The target is a DUF2116 family Zn-ribbon domain-containing protein from unclassified Bacteroidota: MKERKCLECSEVIYGRSDKKFCSDQCRNTFNNRTNSISNTYIRKVNYIIRKNRKILEESLENSEKDAIRINRKKLIDKGFNFDYYTNIYKTQNNKYYYFSYEYGFTKIDDEYYTVVLRREYLNE

The starting binder is a nanobody: QVQLVESGGGLVQAGGSLRLSCAASGSISGPNDMGWYRQAPGKERELVAAISYFGNAKYADSVKGRFTISRDNAKNTVYLQMNSLKPEDTAVYYCNFETLRSGDSRGGGYNYWGKGTPVTVSS

Folding the sequences together gives this model.
Amino acid sequence: MKERKCLECSEVIYGRSDKKFCSDQCRNTFNNRTNSISNTYIRKVNYIIRKNRKILEESLENSEKDAIRINRKKLIDKGFNFDYYTNIYKTQNNKYYYFSYEYGFTKIDDEYYTVVLRREYLNE
Amino acid sequence: QVQLVESGGGLVQAGGSLRLSCAASGSISGPNDMGWYRQAPGKERELVAAISYFGNAKYADSVKGRFTISRDNAKNTVYLQMNSLKPEDTAVYYCNFETLRSGDSRGGGYNYWGKGTPVTVSS
């Protein structure tokens, strides 16, 4: 007789061979815990990207040309995270813009970045 | 519509100089890069020089120290000063204007190219 054990409580399961839980309660507890871990990570990443977007938006607040040059140290001091973005746009001269939604940045040199707003991402 | 008008090409002897210019017509808003590319017969088009919206330039290794790119944002014009020209610089030179914003919401392009201006450097 092959013993099968509940994935949540480890009690022996009787019944269909595809049954993974001894009860609906155990199934719900297992699924709720697993979903909570995944949702926590998703929210953490979303927070980072939203914070980045806010930092870039604030850098452009008084710019009439949808672009500004900003010092790398100023971005770092605001808590900008250079490893997270939603997408990349590559120019014809192999320059890369990294976007947190409609706001993007590109490196000029070790000290300066260009911050831009791409209004077309807003589907206007 | 953005249209690019190139000028300043022609025939020049080795060691000579030429100044290319390219003016963009039309209304442009938002950040843009300008640049010069060239294509010699039988070769791929290559970047010669590019200049960012804020004036930061980059150059192909083959032209560093001899060519200078500059831009006049009030005139929407990019320039390429080509000094100490060599026969290897012979090509059709194209100006490029790249913007992150379209001036036409119905699908205007992000890249504009000139028709090209031939440069021939004789030995």
């Amino acid at each position: 007789m092959k013993e099968r054990k509940c994935l949540e409580c480890s009690e022996v399961i009787y019944g269909r061979s595809d049954k993974k839980f001894c009860s609906d309660q155990c199934r719900n507890t297992f699924n709720n815990r697993t979903n909570s871990i995944s949702n926590t990570y998703i929210r953490k990443v979303n927070y980072i990207i939203r914070k980045n977007r806010k930092i870039l938006e604030e850098s452009l607040e008084n710019s009439e040309k949808d672009a500004i040059r900003i010092n790398r140290k100023k971005l770092i001091d605001k808590g900008f995270n250079f490893d997270y973005y939603t997408n990349i746009y590559k120019t014809q001269n192999n320059k890369y813009y990294y976007f947190s939604y409609e706001y993007g940045f590109t490196k000029i040199d070790d000290e300066y970045y260009t911050v831009v707003l791409r209004r077309e991402y807003l589907n206007e | 519509q953005v249209q690019l008008v190139e000028s300043g090409g022609g025939l020049v002897q080795a060691g000579g100089s030429l100044r290319l210019s390219c003016a963009a017509s039309g209304s442009i808003s938002g950040p843009n890069d300008m640049g010069w590319y060239r294509q010699a017969p039988g070769k791929e088009r290559e970047l010669v020089a590019a200049i960012s919206y804020f004036g930061n330039a980059k150059y192909a290794d083959s032209v560093k120290g001899r060519f200078t790119i500059s831009r006049d944002n009030a005139k929407n014009t990019v320039y390429l000063q080509m000094n100490s020209l060599k026969p290897e610089d012979t090509a059709v030179y194209y100006c490029n204007f790249e913007t992150l914003r379209s001036g036409d919401s119905r699908g205007g392009g992000y890249n504009y190219w000139g028709k090209g201006t031939p440069v021939t450097v004789s030995s």

The site centers on target strands carrying Ala67 to Arg69, Tyr89, Thr91, Lys95, Tyr97, Ile108, Thr114 and Val116. Polar groups come from the target loops at Lys65 and Asp66 and at Gln92 and Asn93, and from the stretch between Arg118 and Glu124. Numbering is sequential along each chain, with no antibody scheme. All structures and binding changes here are computational predictions, not measurements.

The first variant, Asp33Trp + Phe54Tyr + Leu100Ile, scores below the starting design, which remains the current lead. In that design, binder Asp33 forms a salt bridge with target Lys95, Phe54 rests against target Ala67 to Arg69 and Thr114, and Leu100 lies against target Tyr89, Tyr97 and Val116. The variant cannot be placed reliably, so the lost charge pair is only a possible cause.

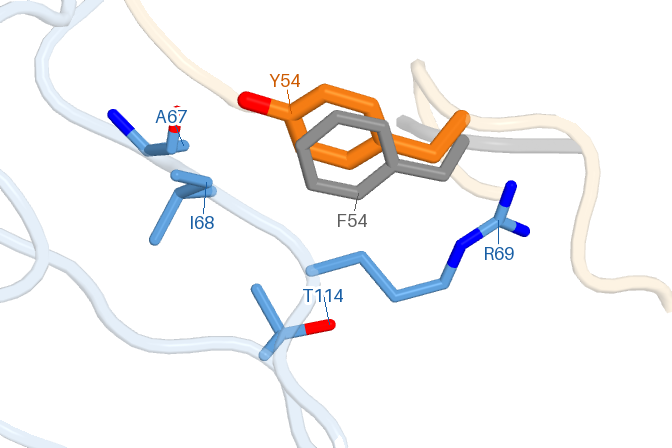
Phe54Tyr overlaid on the earlier pose, with the old side chain gray, the new one orange, and target Ala67, Ile68, Arg69 and Thr114 blue. Only one of the repeated predictions is pictured each time, with dashes for its possible hydrogen bonds; the text goes by what most predictions agree on, which may be fewer bonds.

With Pro31Tyr + Gly109Pro, computed binding goes up, and both replacements are carried forward. In CDR1, Pro31 touched target Asp66, Ala67 and Val116. The larger tyrosine keeps the latter pair, reaches target Thr114 and hydrogen bonds to target Tyr97, suiting a surface with both nonpolar and polar groups. Pro109 only grazes target Gln92 but may stiffen CDR3. Either replacement could be responsible.

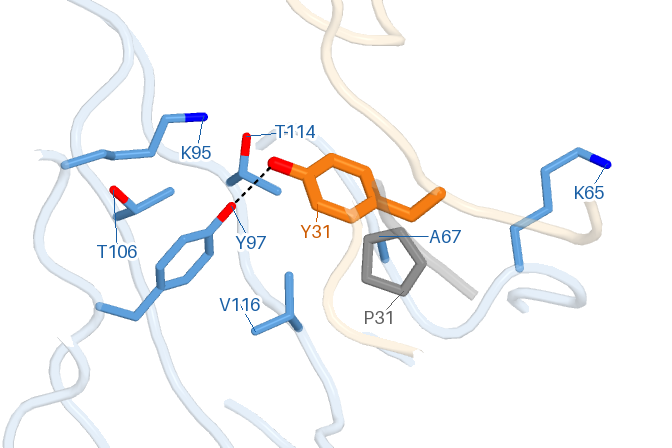
Pro31Tyr with target residues including Ala67, Tyr97, Thr114 and Val116.

Asn56Gly + Glu98Asp + Asp104Asn is predicted to be beneficial and becomes the current lead. The pose shifts, and CDR2 position 56 trades contacts with target Arg69 and Ile108 for a backbone hydrogen bond to target Lys95. In CDR3, the shorter Asp98 gives up a salt bridge to that lysine, stays against target Thr91 and bonds to the backbone of target Gln92. Smaller side chains may let this region settle closer. Binder position 104 has no lasting contact before or after.

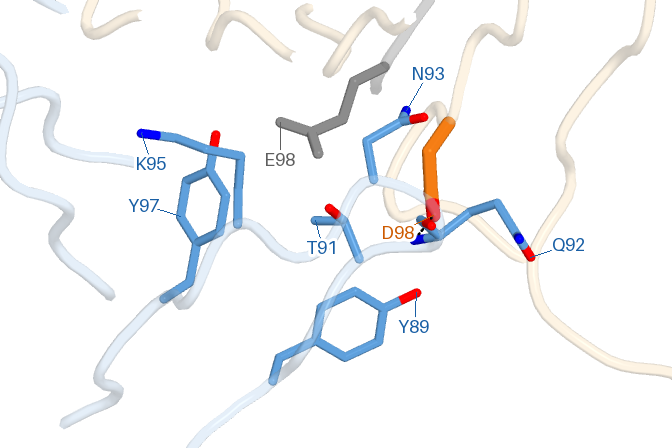
Glu98Asp with target Tyr89, Thr91, Gln92, Asn93 and Lys95.

Tyr53Ala + Ser102Gly scores far below the current lead and is dropped. Binder Tyr53 only brushed target Lys65, while Ser102 bonded to target Glu120 through its backbone, as glycine also could. These contacts do not explain so large a loss, and the variant has no dependable pose to inspect.

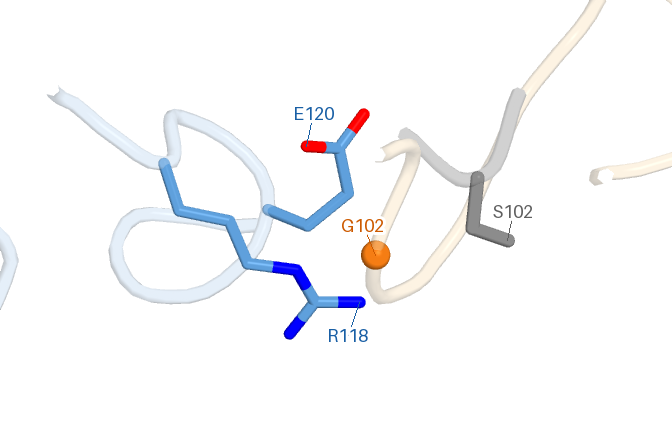
Ser102Gly overlaid on the earlier pose, with target Arg118 and Glu120.

The modelled interaction gets stronger with Lys58Asn + Ser102Gly + Tyr110Val, and all three are kept. In CDR2, Lys58 bonded to the backbone of target Asn94; Asn58 bonds to target Lys95, and removing a positive charge near that lysine may help. Gly102 lightly touches target Arg118 and Glu120, while Val110 grazes target Tyr89 where tyrosine had no stable contact. Since Ser102Gly is tolerated here, suspicion for the previous loss falls on Tyr53Ala.

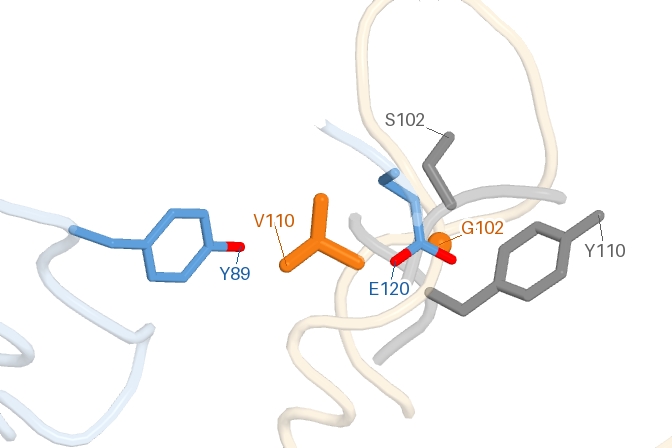
Ser102Gly and Tyr110Val with target Tyr89 and Glu120.

Asp33Tyr + Tyr53Arg + Gly56Val is predicted to be strongly deleterious and yields no trustworthy pose. Binder Asp33 hydrogen bonded to target Thr91 and Asn93, in a polar niche that may not fit a ring. Arg53 would bring positive charge near target Lys65, and valine could distort the backbone through which Gly56 bonded to target Lys95. The current lead stands.

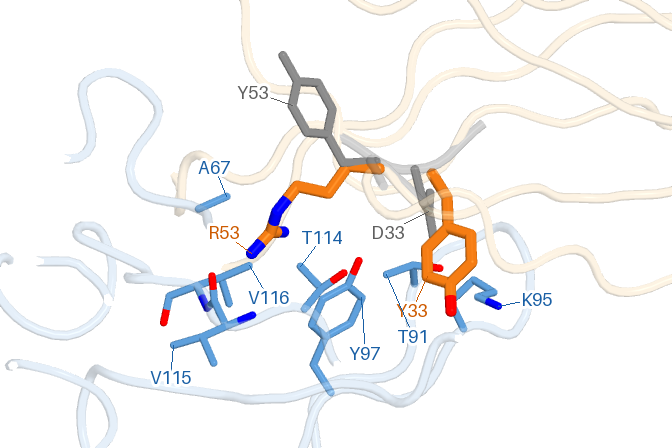
Asp33Tyr and Tyr53Arg overlaid on the earlier pose, with target residues including Ala67, Thr91, Lys95 and Tyr97.

Computed binding falls sharply with Met34Thr + Gly35Met + Ser52Tyr, so none is kept. Binder Met34 and Gly35 sat just within reach of target Asn93, and Ser52 skimmed target Lys95, Tyr97, Ile108 and Thr114. The new arrangement is uncertain, but a light contact need not mean spare room: methionine and tyrosine may be too large for these places.

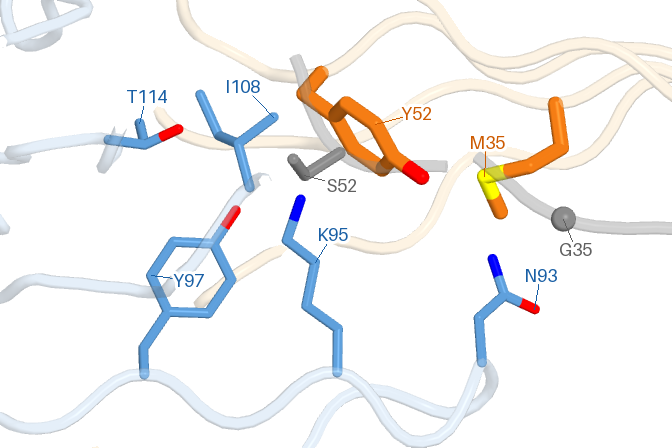
Ser52Tyr and Gly35Met with target Asn93, Lys95, Tyr97, Ile108 and Thr114.

Ser29Phe + Asn32Gly + Ala57Thr scores above the current lead and takes its place. None of the old residues had a persistent contact. Phe29 still has none, while Gly32 just reaches target Tyr97 and Thr57 target Lys95. The benefit may be indirect, perhaps through glycine letting CDR1 adjust. Binder Asp33 gains a backbone hydrogen bond to target Asn93, Asp98 gains a bond to target Tyr89, and Tyr31 exchanges target Val116 and Leu117 for Lys65.

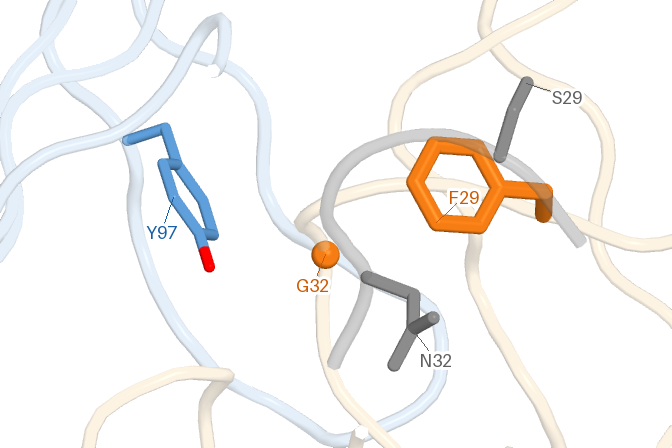
Asn32Gly and Ser29Phe with target Tyr97.

Ala50Leu + Asp98Tyr + Pro109Trp makes the modelled interaction much weaker and is discarded. Binder Ala50 lay against target Asn93, Asp98 hydrogen bonded to target Tyr89 and the Gln92 backbone, and Pro109 now rested on target Tyr89 and Arg118. Every replacement adds bulk at an existing contact, so crowding is plausible, though no reliable pose confirms it.

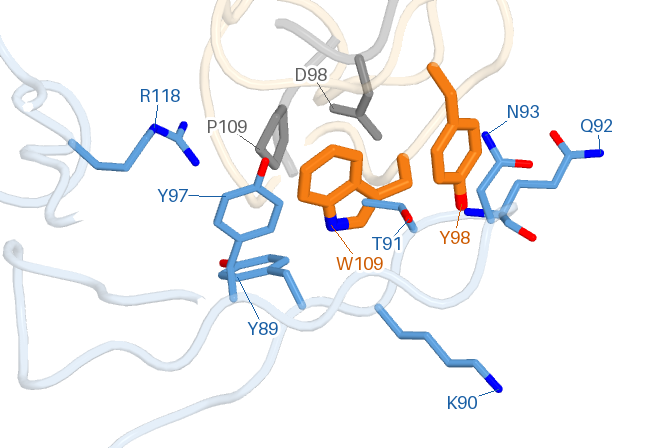
Asp98Tyr and Pro109Trp with target residues including Tyr89, Thr91, Gln92 and Arg118.

For Arg101Tyr + Ser105Arg + Pro109Gly, all in CDR3, computed binding goes down and the current lead is unchanged. Tyr101 still touches target Glu120 but cannot form arginine's salt bridge. Ser105 engaged target Glu120, Tyr121 and Asn123, whereas Arg105 reaches target Glu124 instead. Gly109 offers a backbone bond to target Tyr89 in place of proline's packing. The new contacts apparently do not repay those lost.

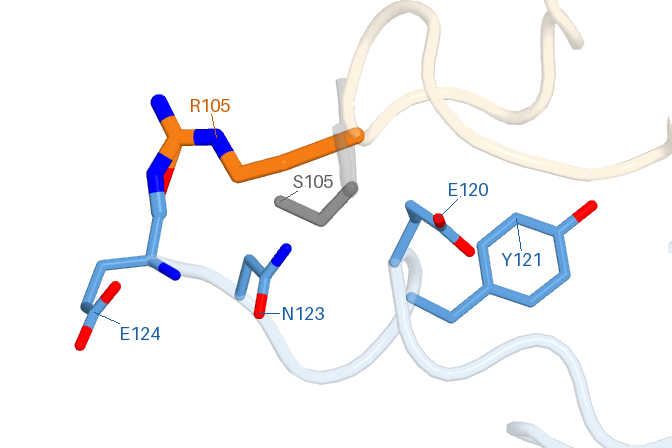
Ser105Arg with target Glu120, Tyr121, Asn123 and Glu124.

Gly56Asp + Asn104Asp + Pro109Gly is predicted to be deleterious and is set aside. Asp56 gains a salt bridge with target Arg69 and contact with Ile108, and Asp104 gains a backbone bond to target Arg118. However, the bond from Gly56 to target Lys95 disappears, Gly109 scarcely reaches target Tyr89 and Arg118, and hydrogen bonds to target Asn93 are lost elsewhere. A new salt bridge has to be weighed against such losses.

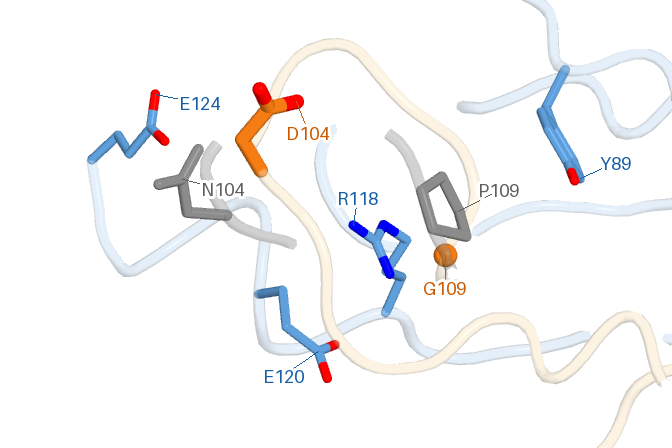
Asn104Asp and Pro109Gly with target Tyr89, Arg118, Glu120 and Glu124.

Gly32Asp + Asp33Leu + Asp98Tyr scores far below the current lead, which is retained. Binder Asp33 and Asp98 together supplied hydrogen bonds to target Tyr89, Thr91, Gln92 and Asn93. Leucine has no polar side-chain atoms, and tyrosine places its hydroxyl much farther out, so this network probably breaks. Asp32 also adds charge near target Tyr97. The variant's placement is too uncertain to check either idea.

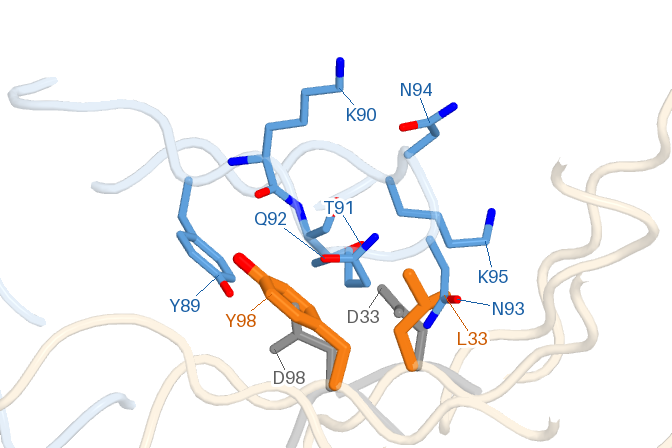
Asp98Tyr and Asp33Leu overlaid on the earlier pose, with target Tyr89 through Lys95.

With Tyr31Val + Phe54Leu, the modelled interaction gets far weaker, and neither is kept. Val31 retains target Asp66 and Ala67 and swaps Lys65 for Val116. Leu54 touches the same target residues as phenylalanine and adds a backbone bond to target Arg69. Similar partners can hide a poorer fit: aromatic rings may cover these strands better. Backbone bonds to target Asn93 and Arg118 also vanish elsewhere.

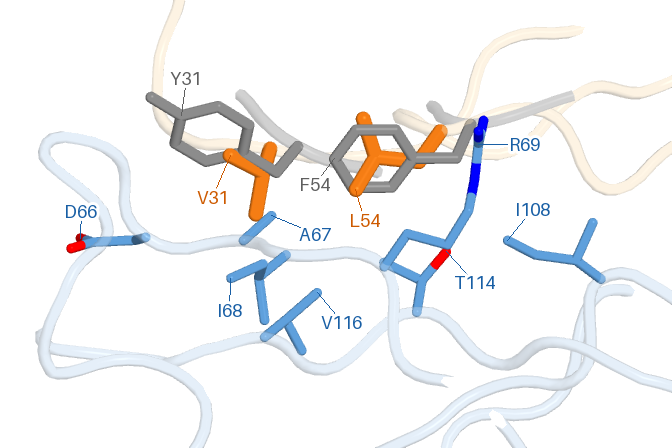
Phe54Leu and Tyr31Val with target Asp66 through Arg69, Thr114 and Val116.

Gly32Ser + Ile51Leu + Asn96Arg sends computed binding steeply down and is not carried forward. Binder Gly32 and Ile51 made only glancing contacts, but Asn96 nestled against target Gln92 and Asn93 and hydrogen bonded to the latter. A long, charged arginine there is the likeliest problem, although it is not tested alone and no convincing pose emerges.

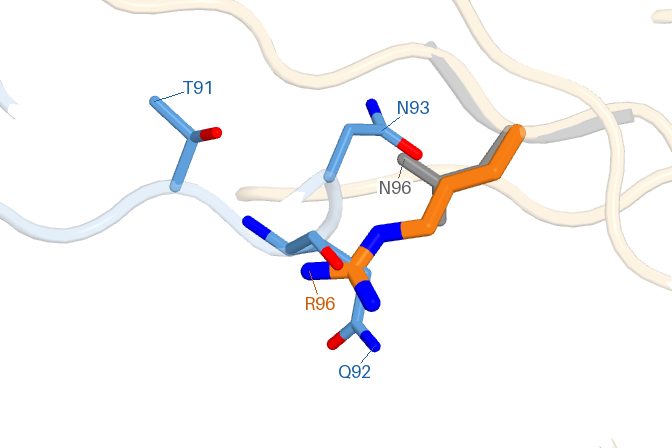
Asn96Arg overlaid on the earlier pose, with target Thr91, Gln92 and Asn93.

The prediction for Tyr31Arg + Ser105Thr + Pro109Ala is strongly deleterious, leaving the current lead in place. Arg31 loses target Asp66 and sits against Ala67 and the like-charged Lys65. Thr105 and Ala109 lose their predecessors' hold on the target, and neighboring backbone bonds to target Arg118 and Glu120 go too. Threonine's branching or the loss of proline's rigidity may reshape CDR3.

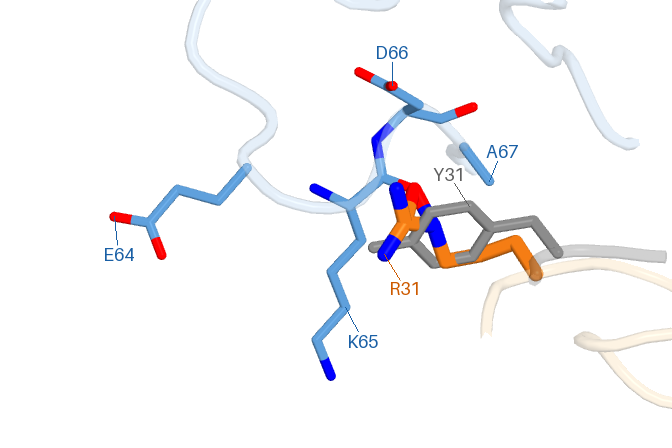
Tyr31Arg with target Glu64, Lys65, Asp66 and Ala67.

Gly32Asp + Phe54Leu + Glu at 98, that is, Gly32Asp + Phe54Leu + Asp98Glu, scores far below the current lead and is dropped. Asp32 finds no stable partner, and Leu54 loses target Ala67. The longer Glu98 keeps its bond to the target Gln92 backbone but bonds to target Asn93 instead of Tyr89. Binder Asp33 gains a salt bridge with target Lys95 while leaving Thr91. An extra methylene may be enough to rearrange this polar network.

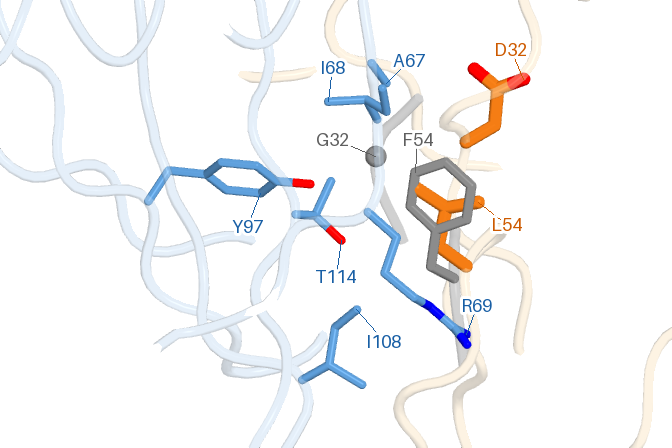
Phe54Leu and Gly32Asp with target Ala67 through Arg69, Tyr97, Ile108 and Thr114.

Under Ser52Asp + Leu100Phe + Ser105Thr, computed binding drops greatly, and the variant is set aside. Asp52 forms a salt bridge with target Lys95, and Phe100 adds target Thr91 and Arg118 to leucine's contacts. Yet Thr105 again disengages, binder Gly107 loses its bond to target Arg118, and Asp98 no longer lies against target Tyr89. The repeated CDR3 loss points toward Ser105Thr without isolating it.

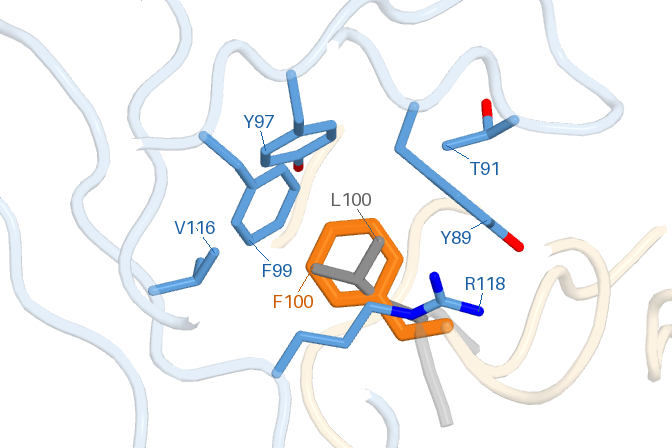
Leu100Phe with target residues including Tyr89, Thr91, Tyr97, Val116 and Arg118.

The best design overall is the one completed by Ser29Phe + Asn32Gly + Ala57Thr. It also carries Pro31Tyr, Asn56Gly, Lys58Asn, Glu98Asp, Ser102Gly, Asp104Asn, Gly109Pro and Tyr110Val, and it scores far above the start, with a confidently predicted interface.

Its sequence is: QVQLVESGGGLVQAGGSLRLSCAASGSIFGYGDMGWYRQAPGKERELVAAISYFGGTNYADSVKGRFTISRDNAKNTVYLQMNSLKPEDTAVYYCNFDTLRGGNSRGGPVNYWGKGTPVTVSS

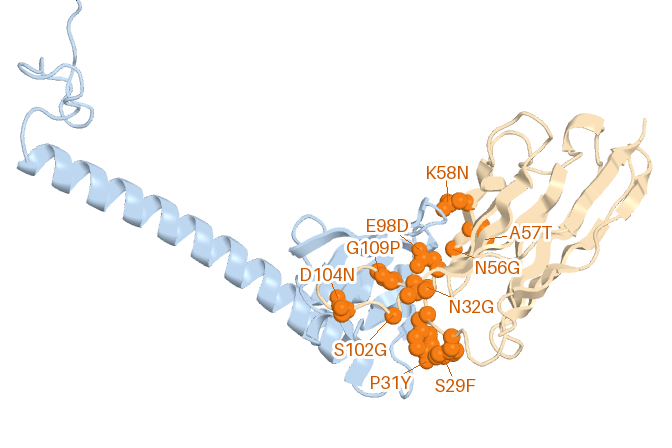
The final complex, with the target pale blue, the binder pale orange and side chains that differ from the start as orange spheres.

The predictions favor short polar side chains around target Tyr89 to Lys95. Binder Asp33, Asn96 and Asp98 supply hydrogen bonds there, supported by the Gly56 backbone and by framework Tyr37, Leu47 and Trp113. They also favor aromatic rings at binder positions 31 and 54, covering target Lys65 to Arg69, with binder Tyr53 bonding to target Lys65 and Leu100 against target Tyr89, Tyr97 and Val116.

Toward the target's C-terminus, the favored CDR3 pairs Arg101 with target Glu120, offers backbone bonds from small Gly102, Ser105 and Gly107, and lays Pro109 against target Tyr89 and Arg118. Because replacements came in groups, each single-position preference is an inference. On that basis, the predictions argue against added bulk at binder positions 33, 35, 50, 52, 56, 96 and 98, branching at 105, and removal of the rings at 31, 53, 54 and 109.